The target is the Type I restriction enzyme R protein N-terminal domain-containing protein from Protochlamydia.

Target sequence: MSEPCQLFCSVRKKWIASTPEEKVRQGLLVHMTHNLGYPSGSLALEIILSQIPHLRHIPSYQIPNRRADLIVLVPGLHPNYPLYPLLLIECKAIAITTKVIRQVVGYNQHLQACFIGVANENERRVGWQHPVQKDYHFLAELPPYEILLKQGRLMYTHITQTLS

Starting nanobody, numbered sequentially along the chain: QVQLQESGGGLVQAGGSLRLTCALSERVSSSYSLGWFRQPPGKEREFVASLVLALDWPHYTDSVKGRFTISRDNAENTLYLQMNSLKTEDTAVYYCAAAPSSGSPSSEDYKYWGQGTQVTVSS

The two are predicted to dock like this:
Amino acid sequence: MSEPCQLFCSVRKKWIASTPEEKVRQGLLVHMTHNLGYPSGSLALEIILSQIPHLRHIPSYQIPNRRADLIVLVPGLHPNYPLYPLLLIECKAIAITTKVIRQVVGYNQHLQACFIGVANENERRVGWQHPVQKDYHFLAELPPYEILLKQGRLMYTHITQTLS
Amino acid sequence: QVQLQESGGGLVQAGGSLRLTCALSERVSSSYSLGWFRQPPGKEREFVASLVLALDWPHYTDSVKGRFTISRDNAENTLYLQMNSLKTEDTAVYYCAAAPSSGSPSSEDYKYWGQGTQVTVSS
């Protein structure tokens, strides 16, 4: 059976090519907005890293020339930036391998989103960096918006409270 | 290795409440999940609730949603299960458990277990 040539993206407000990765991304967007409480206005798709608000002041040669698949941008999260990435998710049409995880961790060295994620058709993983050990920990599911938002806000409160 | 000790079980009438407590012998890493399981008479042990510590994110089996609340006290290394609107079907031995990494609702992920506390709900 032939598949539709295009999909409508309600976040980008346009018709786009129906690729395997785009099908994953669209399924994720529907789940995030309808089931997990992510505001559609917080979502940015396929944005160039150097153009994300908190990175605009950094010379572009110091930032990878890459696009982020999906970012949740939140006002009032970071004390120095009016809009900050709570969550970065990379969508894949393939299995989530250690190489894929390392790539997303590497992107986050520059982006410094509070949380990172990887998703394919079958699974979603969300991770964060342990504040002391600096390694990344992952869950095999995507938490609701309010859970991540609460923890993202605490990252800055926690940092100030644990400094001694 | 962490040791777990449940308390707070007992006999209660249907519609009543109980609060279970699980004392941990030491503080565990935020990468842990803590959970409650139960074994009804003549049945296998089943998942009740868990808390992903790093996110303070609870999970519940469907039959207890809205009636049970999992929580913890970081300062005292203590996990709680507040059980409200109890039903006779909630009668079971309740176990506290810990998974060293972020665990699913599967008992296979939980490495450390308490001895259990009996909860009996009479009609």

All structures and binding outcomes here come from prediction, not measurement.

## Mutant 1

V52L and A54L in CDR2, with S102A in CDR3, rank worse than the starting sequence. In the parent, Val52 rests against target Leu139 and Ala54 against target Trp128, while Ser102 only grazes the surface. The mutant has no reliable pose, leaving the cause unclear.

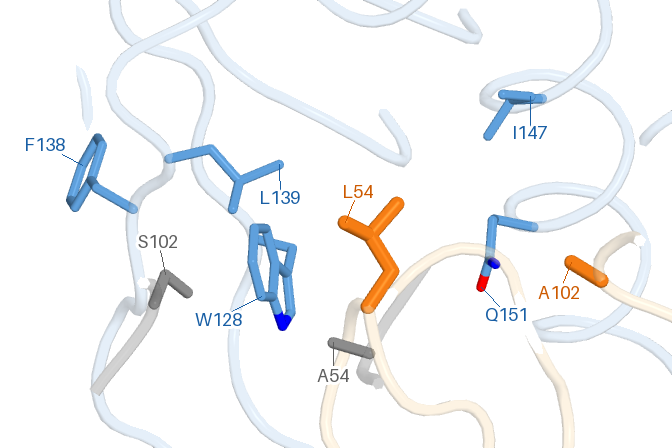
A54L and S102A near target Trp128, Phe138 and Leu139, with old side chains gray, new ones orange and target residues blue. These views use one predicted model apiece and draw its polar contacts as dashes; the text follows the consensus of the predictions, so the two can differ.

## Mutant 2

S31P in CDR1 and L55I in CDR2 bring a predicted loss. Ser31 touches target His137. Leu55 sits among target Phe115, Trp128, Leu139, Pro143, Leu148 and Gln151, and also makes a backbone hydrogen bond to Gln151. Proline's rigidity or isoleucine's branching may disturb this fit, but the mutant cannot be placed confidently.

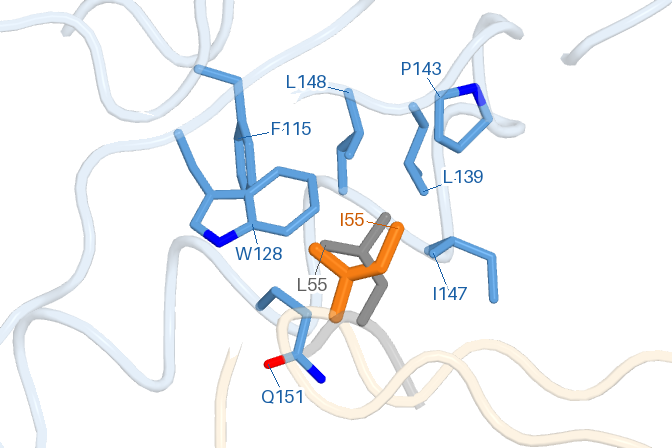
L55I among target Phe115, Trp128, Leu139 and Leu148.

## Mutant 3

With V52I, A54F and L55F, all in CDR2, the modelled interaction gets stronger. Ile52 stays against target Leu139. Phe54 keeps target Trp128 and reaches Phe115 and Gln151. Phe55 retains the leucine's neighbours and adds target Ile147, though the backbone hydrogen bond disappears. The rings probably cover this largely hydrophobic patch more fully, but the replacements share the credit. This becomes the parent sequence.

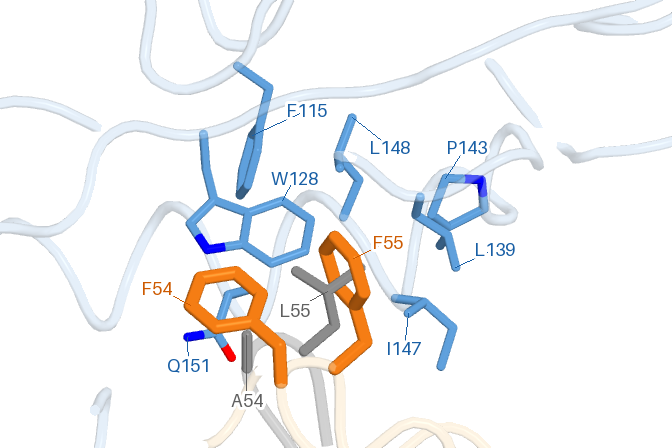
A54F and L55F with target Phe115, Trp128, Ile147 and Gln151.

## Mutant 4

F54Y, paired with G103R in CDR3, ranks far worse. Phe54 lies against target Phe115, Trp128 and Gln151, whereas Gly103 has no lasting contact. No dependable pose emerges to show whether the added hydroxyl or the bulky, charged arginine is at fault.

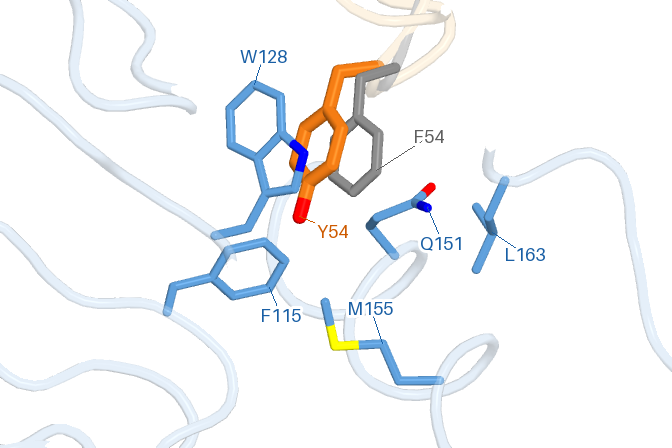
F54Y laid onto the parent's pose, near target Phe115, Trp128 and Gln151.

## Mutant 5

S29A in CDR1 with F54Y is predicted to bind far worse, and its placement is uncertain. Ser29 has no steady hold on the target, so suspicion falls on the tyrosine shared with mutant 4. Its hydroxyl may be crowded, or buried without a partner, beside the target's aromatic rings.

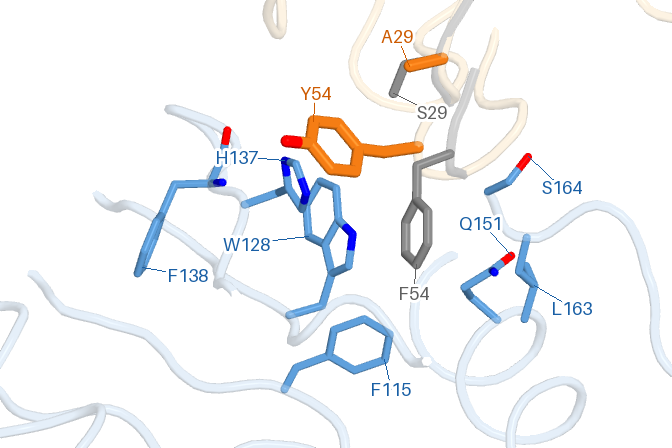
F54Y and S29A laid onto the parent's pose, with target Phe115, Trp128 and His137.

## Mutant 6

S31T, together with Y110G in CDR3, ranks better. Thr31 meets target His137 as the serine does, and neither residue at binder position 110 steadily touches the target. The extra methyl might improve packing, or the glycine might relax CDR3, but the contacts do not explain the result. Both replacements enter the parent sequence.

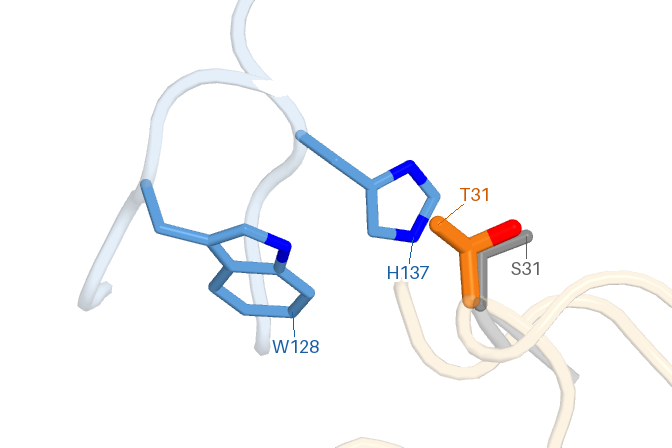
S31T beside target Trp128 and His137.

## Mutant 7

F55W and D56E in CDR2 weaken the modelled interaction. Glu56 forms a salt bridge with target Lys150, which the parent's Asp56 only brushes. Trp55 trades target Trp128 for Val126, while the binder's Ile52 and Trp57 both lose target Leu139. Thr31 gains target Trp128 and Trp57 gains target Leu142. The larger ring may be displacing its neighbours, at a cost the new contacts do not repay.

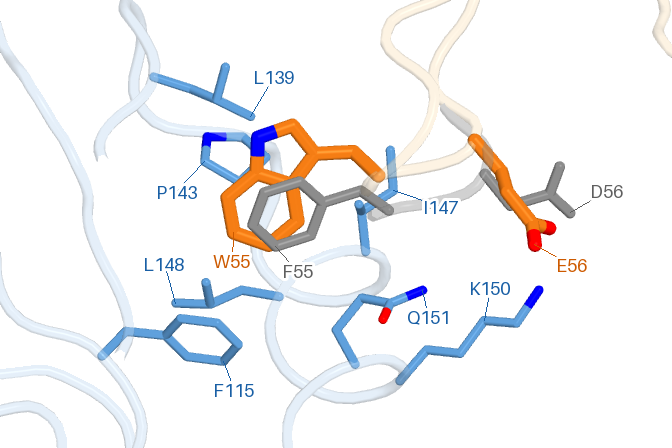
F55W and D56E with target Phe115, Leu139 and Lys150.

## Mutant 8

A large predicted loss follows F54T, D56T and H59N in CDR2. These remove the ring against target Phe115 and Trp128, the negative charge near target Lys150, and the histidine that hydrogen-bonds to target Glu141. Small polar side chains are probably poor substitutes, although no trustworthy pose shows what they do.

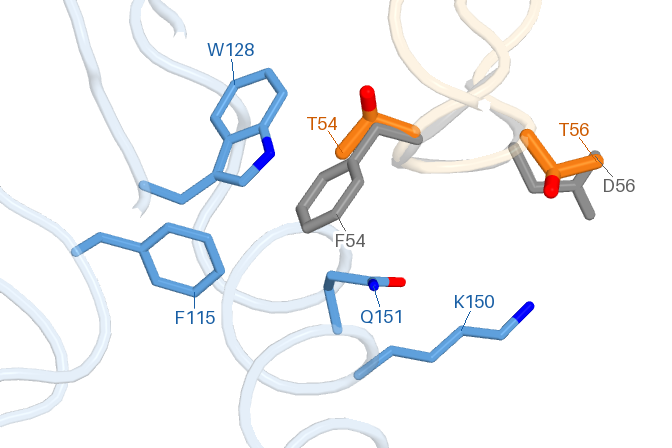
F54T and D56T laid onto the parent's pose, near target Phe115, Trp128 and Lys150.

## Mutant 9

The combination of T31S, F54L and F55L ranks far worse. Ser31 slips off target His137, Leu54 loses target Phe115, and Leu55 loses target Trp128 and Leu139. Asp56 recovers a salt bridge with target Lys150, to no net benefit. Hydrophobicity alone seems insufficient, as the leucines reach less of the patch than the rings do.

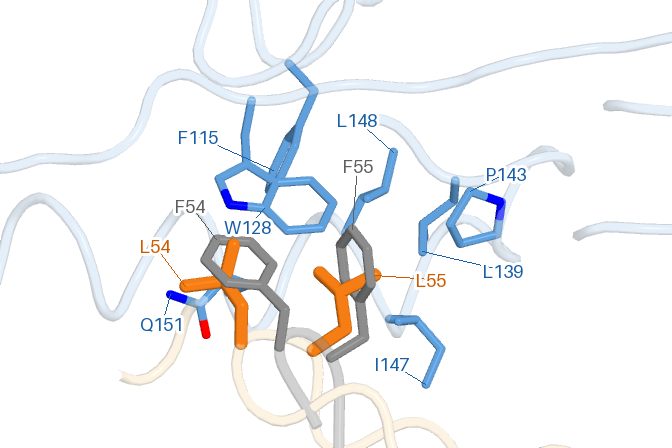
F54L and F55L among target Phe115, Trp128 and Leu139.

## Mutant 10

H59D, with S101G in CDR3, is predicted to bind much worse. Aspartate puts a negative charge where His59 hydrogen-bonds to target Glu141, making repulsion plausible. Glycine may also loosen CDR3 where Ser101 skims target Phe138 and Leu139. The pose is too uncertain to separate these effects.

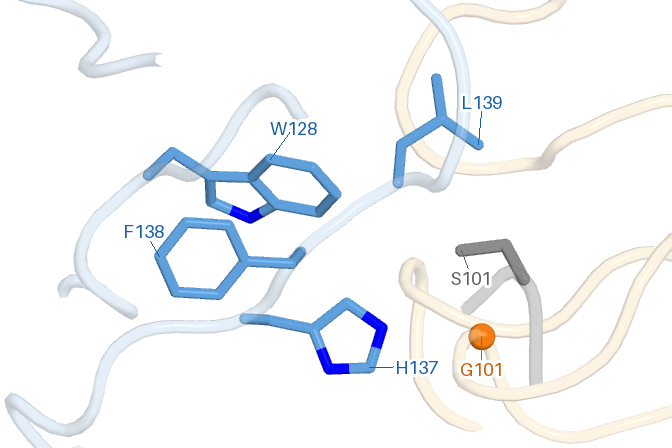
S101G laid onto the parent's pose, near target Trp128, Phe138 and Leu139.

## Mutant 11

F55Y and W57F make the modelled interaction far weaker. The parent's Trp57, in CDR2, spans target Leu139, Glu141, Pro143, Pro144 and Ile147. Phenylalanine offers less surface there, while Tyr55 brings a hydroxyl into mostly nonpolar surroundings. Either could matter, and no convincing pose is found.

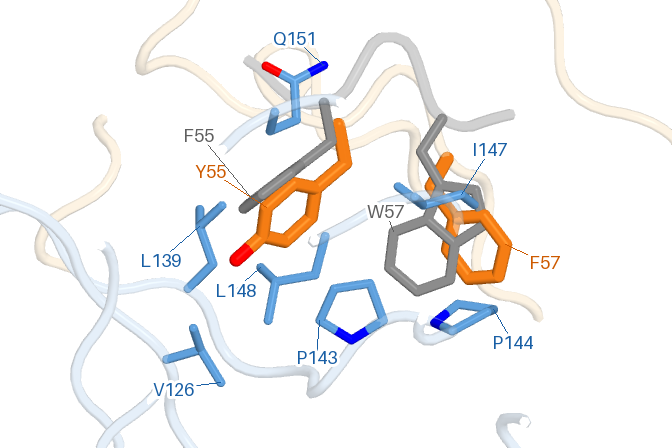
F55Y and W57F with target Leu139, Pro143, Pro144 and Ile147.

## Mutant 12

I52K, W57R and S102V rank far below the parent sequence. Ile52 and Trp57 both cover target Leu139, while Ser102 contributes little contact. Positive charges probably suit that nonpolar surface poorly, even with target Glu141 nearby, though the mutant has no reliable pose.

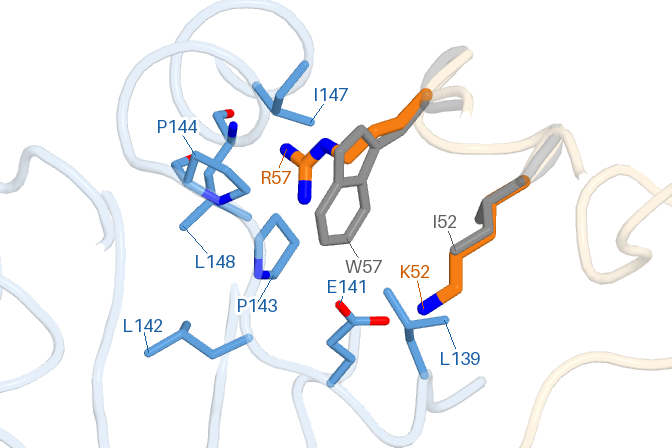
W57R and I52K laid onto the parent's pose, near target Leu139, Glu141 and Pro143.

## Mutant 13

For T31K, I52V and W57Y, the predicted loss is large. Lysine replaces a compact residue against target His137, and both of the other replacements shrink side chains covering target Leu139. Tyrosine may be too small to span the target's Pro143 and Pro144 as well, but the binding geometry is unresolved.

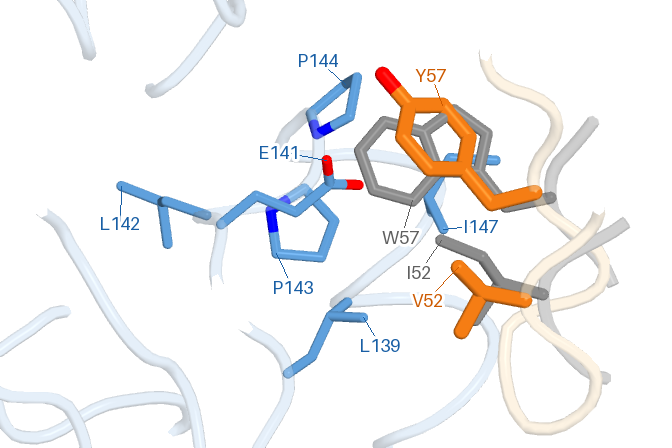
W57Y and I52V near target Leu139, Pro143 and Pro144.

## Mutant 14

T31M, S101A and S102D rank much worse. Met31 keeps target His137 and adds Trp128 and His130, but the pose shifts. Ala101 now brushes only target Leu139, and Asp102 only target Phe138. The longer methionine may push the binder aside, or CDR3 may depend on its serines.

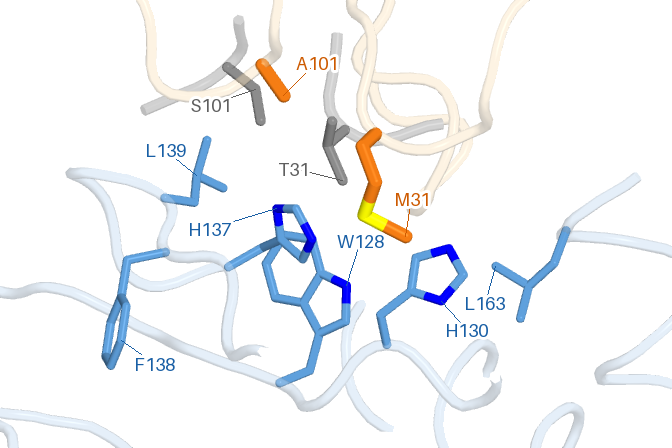
T31M and S101A with target Trp128, His130, His137 and Leu139.

## Mutant 15

The modelled interaction is far weaker with F55L, W57E and H59R. Both rings around target Leu139, Pro143 and Ile147 are gone, and Glu57 may repel target Glu141. Arg59 could in principle pair with that target glutamate, but no credible pose shows it doing so.

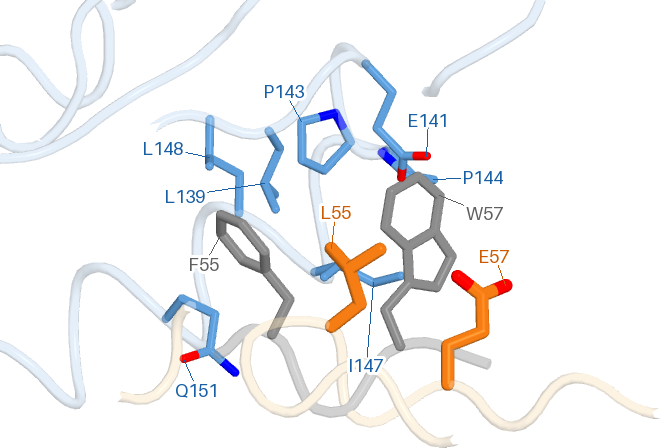
F55L and W57E near target Leu139, Glu141, Pro143 and Ile147.

## Mutant 16

F54K with H59N is predicted to bind worse. Lys54 keeps target Trp128 but loses Phe115 and Gln151, and Asn59 no longer holds target Glu141. A flexible lysine seems to replace only part of the ring's packing, and asparagine may lack the histidine's reach.

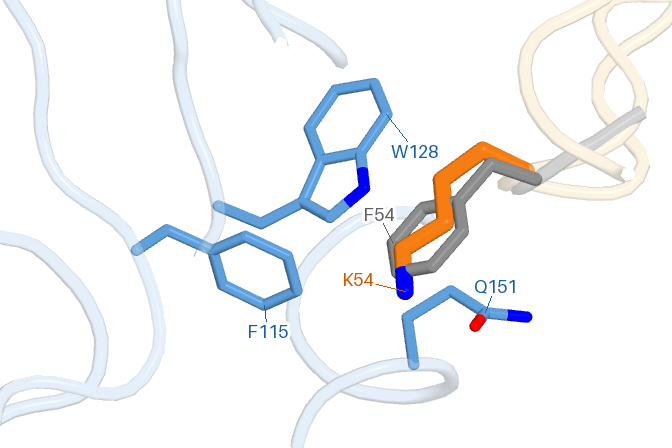
F54K beside target Phe115, Trp128 and Gln151.

## Mutant 17

G103V and D109N in CDR3 give a predicted gain. Neither position steadily contacts the target before or after, but the binder's Ser101 gains a hydrogen bond to the backbone of target Phe138. The effect is probably indirect, with the loop settling against that target strand. Both replacements are kept.

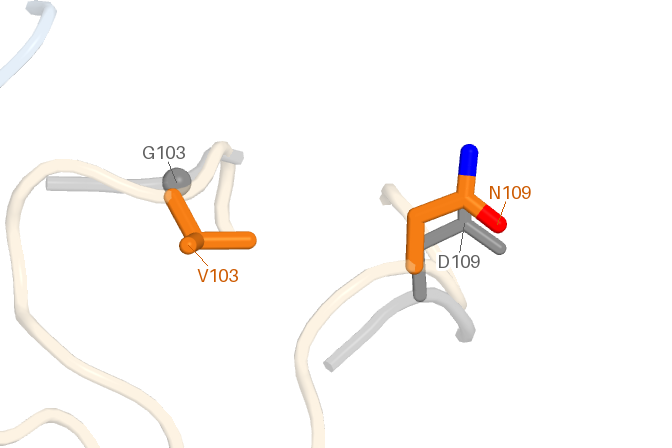
G103V and D109N, with no target residue close enough to be drawn.

## What the predictions favor

Mutant 17 is the best design overall and ranks far better than the start, with a moderately confident predicted interface. It carries S31T, V52I, A54F, L55F, G103V, D109N and Y110G.

Final sequence: QVQLQESGGGLVQAGGSLRLTCALSERVSSTYSLGWFRQPPGKEREFVASLILFFDWPHYTDSVKGRFTISRDNAENTLYLQMNSLKTEDTAVYYCAAAPSSVSPSSENGKYWGQGTQVTVSS

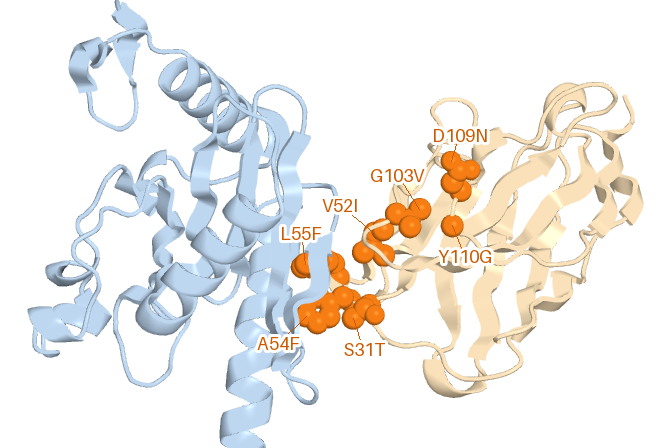
The final complex, with the target pale blue, the binder pale orange and side chains that differ from the start as orange spheres.

The predictions favor a hydrophobic, aromatic CDR2, although no replacement is tested alone. Binder Phe54 and Phe55 cover target Phe115 and Trp128 and extend to the helix bearing Ile147, Leu148 and Gln151. Binder Trp57 spreads over the target's Pro143 and Pro144, and aliphatic Ile52 helps cover target Leu139.

Around this core, the models prefer compact Thr31 against target Trp128 and His137, and His59 as a hydrogen-bond partner for target Glu141. In CDR3, Ser101 bonds to the backbone of target Phe138, as does the backbone of Ser102. Nearby positions that do not touch the target may help by shaping this loop.

The predictions argue against tyrosine or leucine at binder positions 54 and 55, tryptophan at 55, smaller rings at 57, charges at 52, 54 or 57, and replacing His59. A salt bridge to target Lys150 does not appear worth any sacrifice of hydrophobic packing.